# Designing a minibinder against an ArsR family transcriptional regulator

The starting design is a 93-residue minibinder that lays the face of a β-sheet against helices of the target, an ArsR family transcriptional regulator.

Target sequence: MIVFAEAADEPPIDALSELPPSAKLVYKVLEYDAPLTQSQLRDRTRLTKRTTRHALSILADANVVAEEVYPPDARMRQYRPVGGGIDDDPQVG

Starting design: SIEVDYVDASLEDGVLAMLEDKERGLFLMIFIEDGELFFYLVTKEEIVYAVFKGESLEEYIRQIREFAERELSPRQREIVDEALRLLEEAAAQ

Predicted structure:
């Protein structure tokens, strides 16, 4: 949902409220403990590998998380929440 | 203070309660999927996780209250107690 009929000054909470429970959970864990790899997210949430990937995909599509290279091992990715949203995509209002 | 993002006492699959205490760094989400209730209390140090099985909101509330008394600190119990109060209030309609 790149919506964004929503107000630009609001935090991304509206985007989170429409997400499935697994995606909300992953986001809040990242908000508190970012950055985390997929493996770390699975360990903390007890979600399956598939569900964790799906949750991260949903969050990325909603522009509320960013994927980074994991510095200790460049083959791995880590994730963190991003602020903003609408300013980064002026397509909608 | 404890912010309430969502409360629904219907026992259909989906989120029953979603609350946050930003001062204490706590996020509580309780949802039902396939006849089981999933409890997540996310903190900066850990995720407290439990799964309950029951046939009524009263039974779930009793189980959650007992779990919280046994496993959570007083700070953590406060957000759970508020969620349970709201669920009881919503169910009384």
């Amino acid at each position: 949902m790149i919506v964004f009929a929503e107000a630009a000054d609001e935090p991304p909470i509206d985007a989170l409220s429409e997400l499935p429970p697994s995606a909300k959970l992953v986001y809040k864990v990242l908000e508190y403990d970012a950055p985390l790899t997929q493996s770390q997210l699975r360990d903390r949430t007890r979600l399956t590998k598939r569900t964790t990937r799906h949750a991260l995909s949903i969050l990325a599509d909603a522009n509320v998380v960013a994927e980074e290279v994991y510095p200790p091992d460049a083959r791995m990715r880590q994730y963190r929440p991003v602020g903003g949203g609408i300013d980064d995509d002026p397509q909608v209002g | 203070s404890i912010e309430v993002d969502y409360v629904d006492a219907s026992l259909e699959d989906g989120v029953l309660a979603m609350l946050e205490d930003k001062e204490r760094g706590l996020f509580l989400m309780i949802f039902i999927e396939d006849g089981e209730l999933f409890f997540y209390l996310v903190t900066k140090e850990e995720i407290v996780y439990a799964v309950f099985k029951g046939e009524s909101l009263e039974e779930y509330i009793r189980q959650i209250r007992e779990f919280a008394e046994r496993e959570l600190s007083p700070r953590q119990r406060e957000i759970v107690d508020e969620a349970l109060r709201l669920l009881e209030e919503a169910a009384a309609q």

The binder's Met18, Phe27, Met29, Phe31 and Tyr40 cover a helical stretch of the target formed by Pro21, Lys24, Leu25, Lys28 and Tyr32, and its Glu20 pairs with target Lys28. Further across the sheet, binder Val42, Ile47 and Tyr49 meet target Val29, Tyr32 and Arg44 through Arg46.

All structures and outcomes here are computed, not measured. Each design mutates the baseline, the best binder so far, and is compared with it.

## 1. Phe38Arg + Val42Arg

Both positions lie on binder strand 4. Phe38 has no lasting contact with the target, while Val42 rests against target Val29 and Tyr32. Following these mutations, the target is predicted to be bound better than by the starting design, and this becomes the baseline.

Arg42 stays against target Tyr32 and adds a salt bridge to Asp33, while Arg38 makes no regular contact. The pose shifts: binder Tyr40 gains a hydrogen bond to the target Arg44 backbone, and binder Leu26 loses its backbone bond to Tyr32. The new charge pair is a plausible cause, though this design cannot separate the mutations.

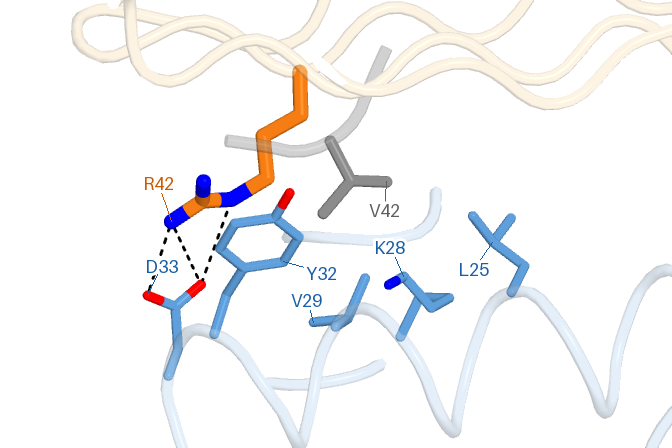
Val42Arg near target Tyr32 and Asp33, with the old side chain gray, the new one orange and target residues blue. Here and below, any dashes link polar atoms that lie close in one sampled model; the discussion ignores those that don't recur across predictions.

## 2. Asp5Leu

Asp5, on binder strand 1, only grazes target Lys28. Placed in the baseline, Asp5Leu favorably shifts predicted binding and is carried forward.

Leu5 lightly touches target Ile13 and Lys28, and binder Met18 settles against target Lys24. A nonpolar side chain may suit this edge better, but such faint contacts explain little.

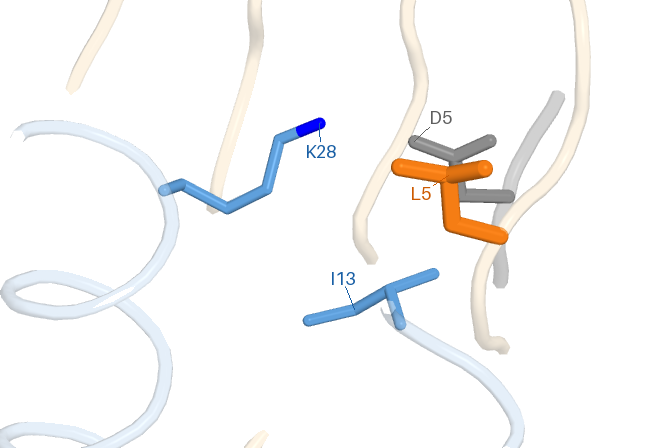
Asp5Leu with target Ile13 and Lys28.

## 3. Ile47Arg

Ile47, on binder strand 5, lies against target Arg44. The Ile47Arg mutation severely compromises predicted affinity and is dropped.

Arg47 still touches target Arg44, but now brings two positive charges together. Binder Tyr40 also loses its hydrogen bond to that residue's backbone. Repulsion probably contributes to the loss.

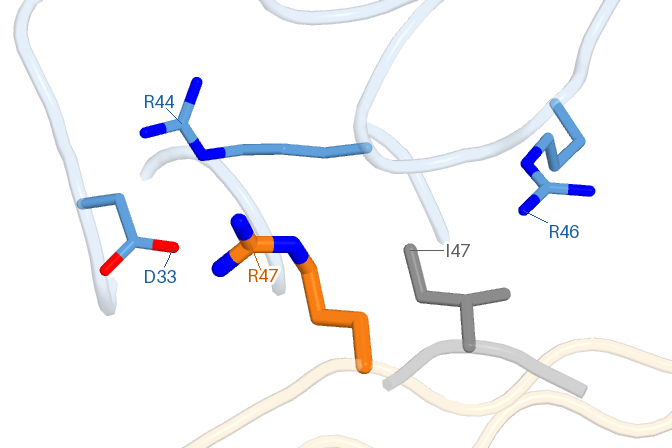
Ile47Arg with target Asp33, Arg44 and Arg46.

## 4. Glu20Asn

Glu20, on binder strand 2, forms a salt bridge with target Lys28 and a hydrogen bond with Tyr32, close to the like charge of Glu31. Following Glu20Asn, the binder is expected to hold the target far less tightly, so Glu20 stays.

Asn20 keeps the hydrogen bond but loses the salt bridge, and the pose moves. Pairing with target Lys28 seems to be worth more than relief from the nearby negative charge.

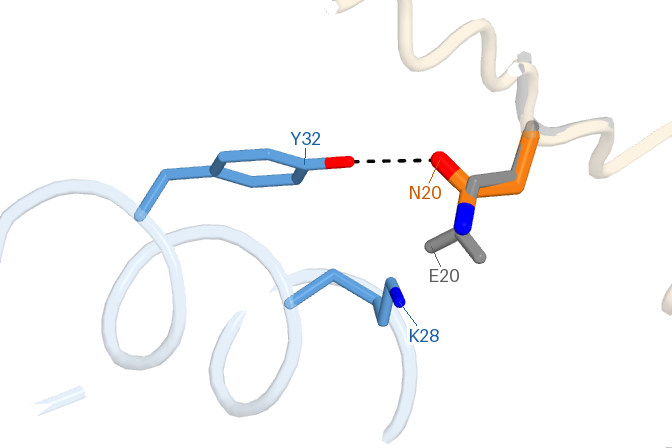
Glu20Asn with target Lys28 and Tyr32, the old binder overlaid on the new pose.

## 5. Phe27Tyr

Phe27, on binder strand 3, nestles against target Lys28 and Tyr32. Once Phe27Tyr is introduced, the design becomes a weaker binder in the prediction and is set aside.

Tyr27 keeps both contacts, but binder Met18 loses touch with target Lys28. The added hydroxyl gains no hydrogen bond to the target and may disturb the local packing.

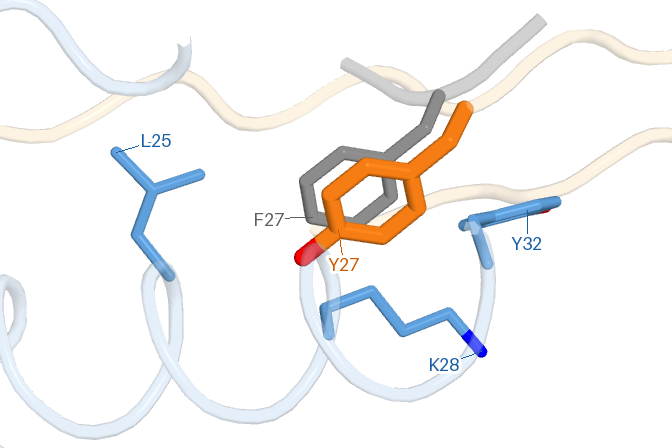
Phe27Tyr with target Leu25, Lys28 and Tyr32.

## 6. Glu20Tyr + Phe27His + Tyr49Glu

Binder Glu20 and Phe27 both engage target Lys28 and Tyr32, while Tyr49, on strand 5, lies against target Arg46. Following these mutations, the target is predicted to be bound far worse than by the baseline, which stands.

No reliable pose emerges, so new contacts cannot be read. Removing a salt bridge and two large aromatic rings at once could explain this, but the blame cannot be divided.

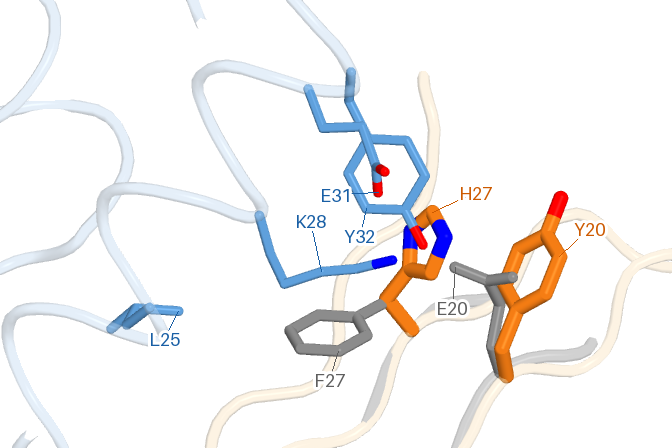
Phe27His and Glu20Tyr near target Lys28, Glu31 and Tyr32, the variant overlaid on the earlier pose.

## 7. Tyr6Arg + Arg42Gln + Tyr49Thr

Tyr6, on binder strand 1, brushes target Ser17 and Lys24. Binder Arg42 pairs with target Asp33, and Tyr49 leans on target Arg46. Together, the mutations shift predicted binding very unfavorably and are discarded.

Arg6 puts a positive charge near target Lys24, Gln42 trades the Asp33 salt bridge for a hydrogen bond, and the smaller Thr49 still reaches Arg46. The two charge changes are plausible causes, though neither is isolated.

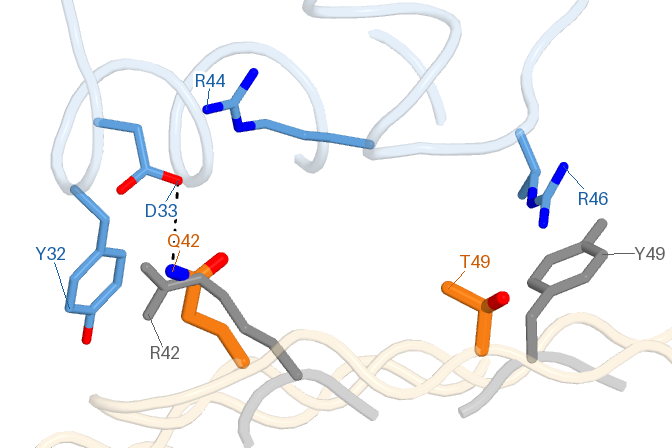
Arg42Gln and Tyr49Thr with target Tyr32, Asp33, Arg44 and Arg46.

## 8. Tyr6Glu + Met29Phe + Arg42Val

Binder Tyr6 skims target Ser17 and Lys24, Met29 on strand 3 covers target Pro21 and Leu25, and Arg42 engages target Tyr32 and Asp33. The combination sharply compromises predicted affinity and is not kept.

Glu6 gains a salt bridge to target Lys24, and Phe29 adds contact with the same lysine. Val42, however, touches only target Val29. The pose shifts, with binder Val15 leaving target Pro21 and Met18 leaving both Lys24 and Lys28. The gains apparently cannot offset these losses.

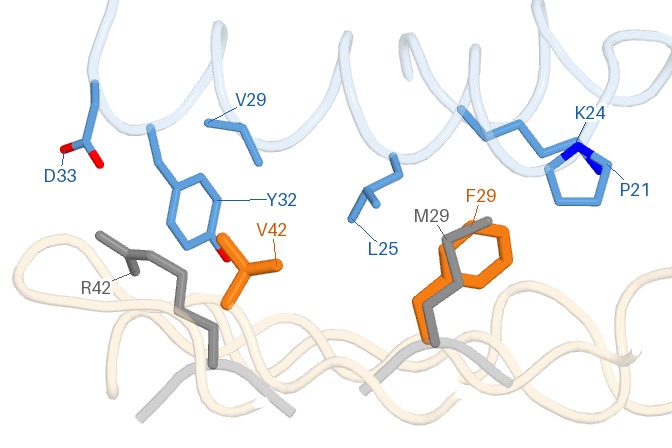
Met29Phe and Arg42Val with target Pro21, Lys24, Leu25, Val29, Tyr32 and Asp33.

## 9. Tyr40Phe

Tyr40, on binder strand 4, contacts target Leu25 and Thr45 and hydrogen-bonds to the Arg44 backbone. Following Tyr40Phe, the binder is expected to bind about as tightly as the baseline, which is unchanged.

Phe40 gives up the hydrogen bond and sits on target Leu25 and Val29. The new nonpolar contact may compensate, suggesting that the hydroxyl is dispensable.

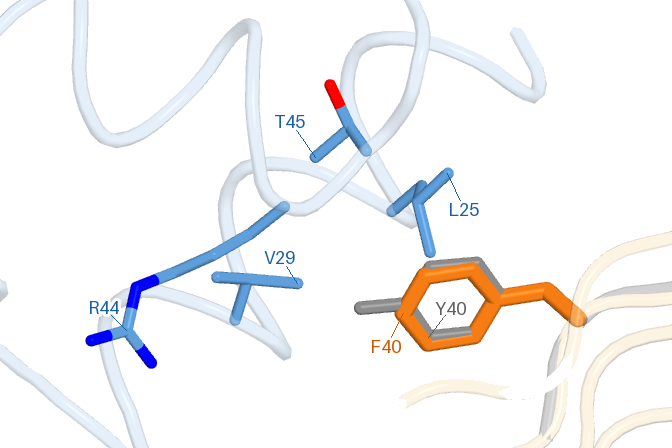
Tyr40Phe with target Leu25, Val29, Arg44 and Thr45, the old binder overlaid on the new pose.

## 10. Phe31Ile

Phe31, on binder strand 3, covers target Pro21 and Leu25. With Phe31Ile introduced, the design becomes a much weaker binder in the model, so Phe31 stays.

The complex no longer has a dependable pose. Isoleucine is also hydrophobic, so the patch probably needs the ring's reach or flat shape.

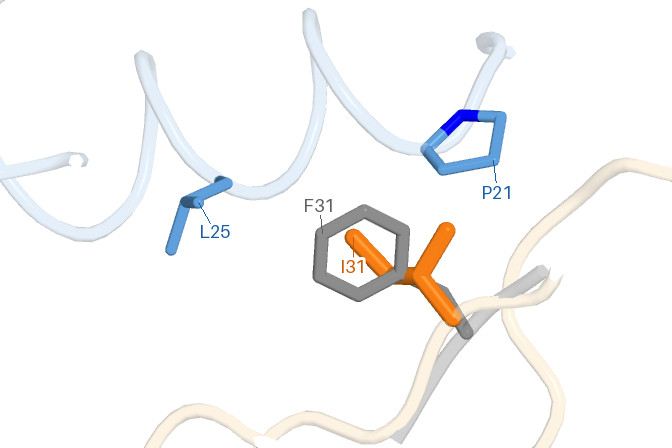
Phe31Ile with target Pro21 and Leu25, the variant overlaid on the earlier pose.

## 11. Lys22Arg + Asp34Glu

Both residues sit in binder loops and make no persistent contact with the target. Following these mutations, the target is predicted to be bound about as well as by the baseline, and the pair is not adopted.

Arg22 forms a salt bridge with target Glu31 but also approaches the positive Lys28, and the effects may cancel. Glu34 stays clear of the target.

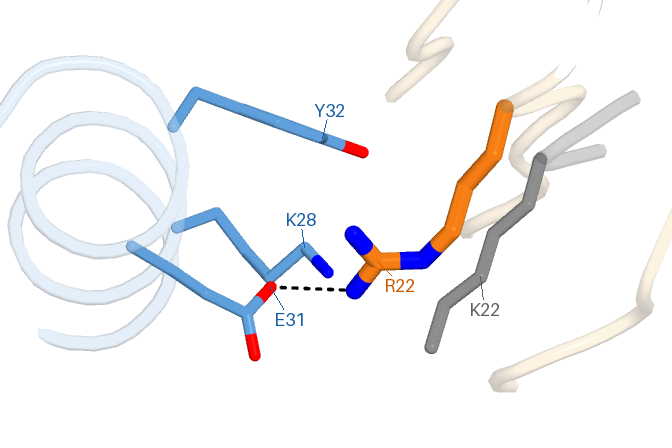
Lys22Arg with target Lys28, Glu31 and Tyr32.

## 12. Phe27Leu + Glu33Lys

On binder strand 3, Phe27 rests on target Lys28 and Tyr32, while Glu33 just reaches target Leu47 and Thr51. Placed in the baseline, the pair shifts predicted binding strongly for the worse and is dropped.

The binder cannot be placed with confidence. Losing the ring fits the sensitivity of position 27 in design 5, but the charge reversal at 33 could also matter.

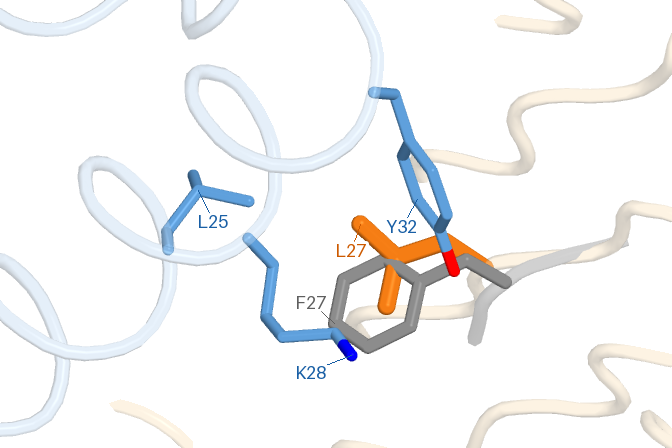
Phe27Leu with target Leu25, Lys28 and Tyr32.

## 13. Arg42Val

This mutation restores the starting residue where binder Arg42 lies along target Tyr32 and pairs with Asp33. Arg42Val greatly compromises predicted affinity, so the arginine stays.

Val42 touches target Val29 and Tyr32, and several starting contacts return, but the salt bridge is gone. Because Arg38 is still present, this isolates the value of Arg42. It probably drove the gain in design 1, and its removal may account for much of the loss in designs 7 and 8.

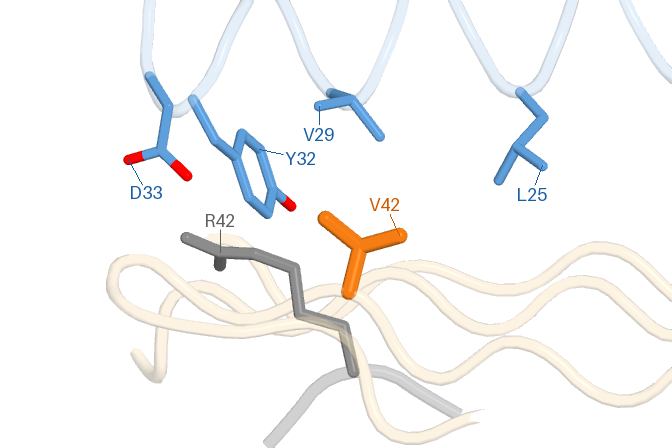
Arg42Val with target Leu25, Val29, Tyr32 and Asp33.

## 14. Leu5Phe + Ile47Asn

Binder Leu5 grazes target Ile13 and Lys28, and Ile47 sits against target Arg44. Following these mutations, the binder is expected to bind much less tightly, and the baseline holds.

Phe5 brushes only target Lys28, and Asn47 hardly reaches Arg44. Binder Tyr40 loses its hydrogen bond, as in design 3. That parallel suggests position 47 needs nonpolar bulk, although Phe5 may share the blame.

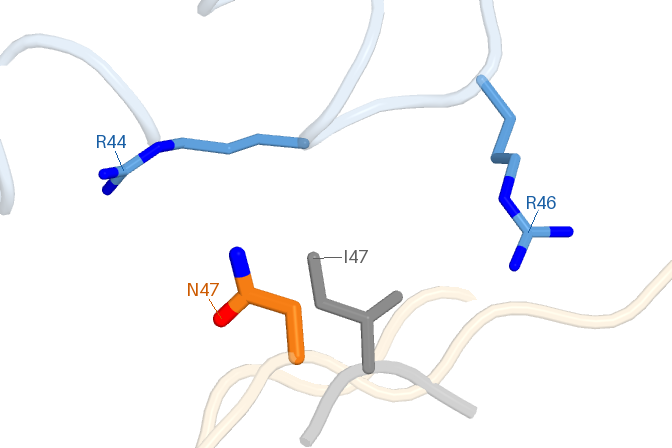
Ile47Asn with target Arg44 and Arg46.

## 15. Leu5Val

Binder Leu5 makes light contact with target Ile13 and Lys28. Once Leu5Val is introduced, the design is predicted to be a weaker binder, so leucine is retained.

The shorter Val5 has no consistent contact with the target. Reach seems to matter here along with nonpolar character.

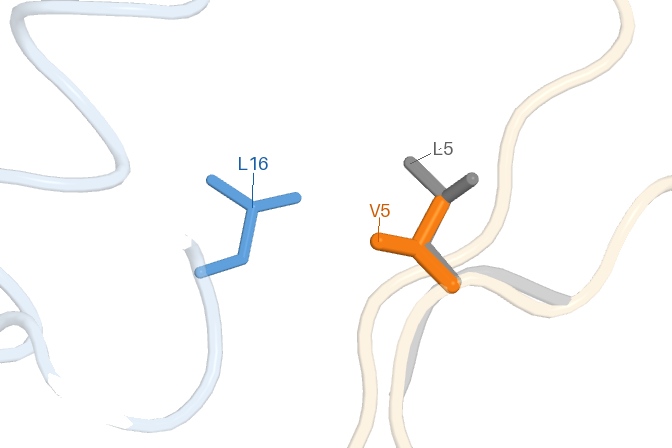
Leu5Val with target Leu16, the old binder overlaid on the new pose.

## 16. Lys22Arg + Leu26Lys + Tyr40Phe

Binder Lys22 has no stable contact, and Leu26 on strand 3 skims target Tyr32. Binder Tyr40 touches target Leu25 and Thr45 and bonds to the Arg44 backbone. Following these mutations, the target is predicted to be bound far better, and this design becomes the baseline.

Arg22 rests on target Ile86, though still near Lys28. Lys26 makes a backbone hydrogen bond to target Tyr32, and Phe40 covers Leu25 and Val29. Tyr40Phe and Lys22Arg appeared in neutral designs earlier, so the gain may come from Leu26Lys or from the combination. A backbone bond does not require lysine, so the contacts are only a partial explanation.

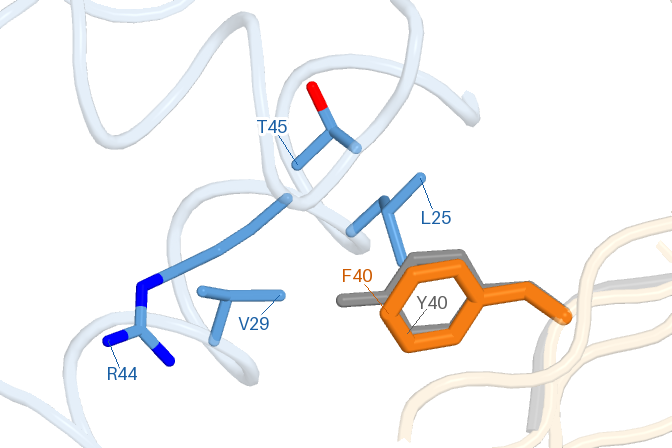
Tyr40Phe with target Leu25, Val29, Arg44 and Thr45, the old binder overlaid on the new pose.

## The best design

Design 16 is the best overall, with a confidently modelled interface and far better predicted binding than the start. It carries Asp5Leu + Lys22Arg + Leu26Lys + Phe38Arg + Tyr40Phe + Val42Arg.

Final sequence: SIEVLYVDASLEDGVLAMLEDRERGKFLMIFIEDGELRFFLRTKEEIVYAVFKGESLEEYIRQIREFAERELSPRQREIVDEALRLLEEAAAQ

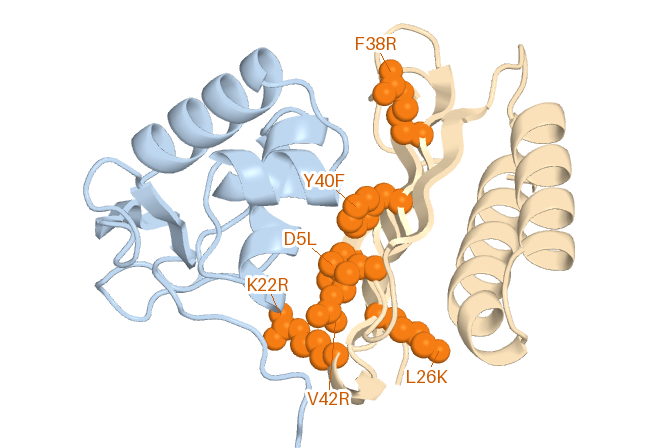
The final complex, with the target pale blue, the binder pale orange and side chains that differ from the start as orange spheres.

## What the target wants

The predictions favor a hydrophobic sheet face supported by two salt bridges, from binder Glu20 to target Lys28 and from binder Arg42 to target Asp33. They favor phenylalanine at binder position 27, against target Lys28 and Tyr32, and at 31, over target Pro21 and Leu25. Position 40 accepts either phenylalanine or tyrosine beside target Leu25. Isoleucine suits position 47, against target Arg44, and leucine suits the edge at position 5. Arg22 and Lys26 are favored together with Phe40, while Met18, Met29 and Tyr49 complete the binder's contact surface without having been tested singly.

The models argue against neutralizing either salt bridge, placing a positive charge beside target Arg44, adding a hydroxyl at binder position 27, or shrinking the side chains at 5 and 31.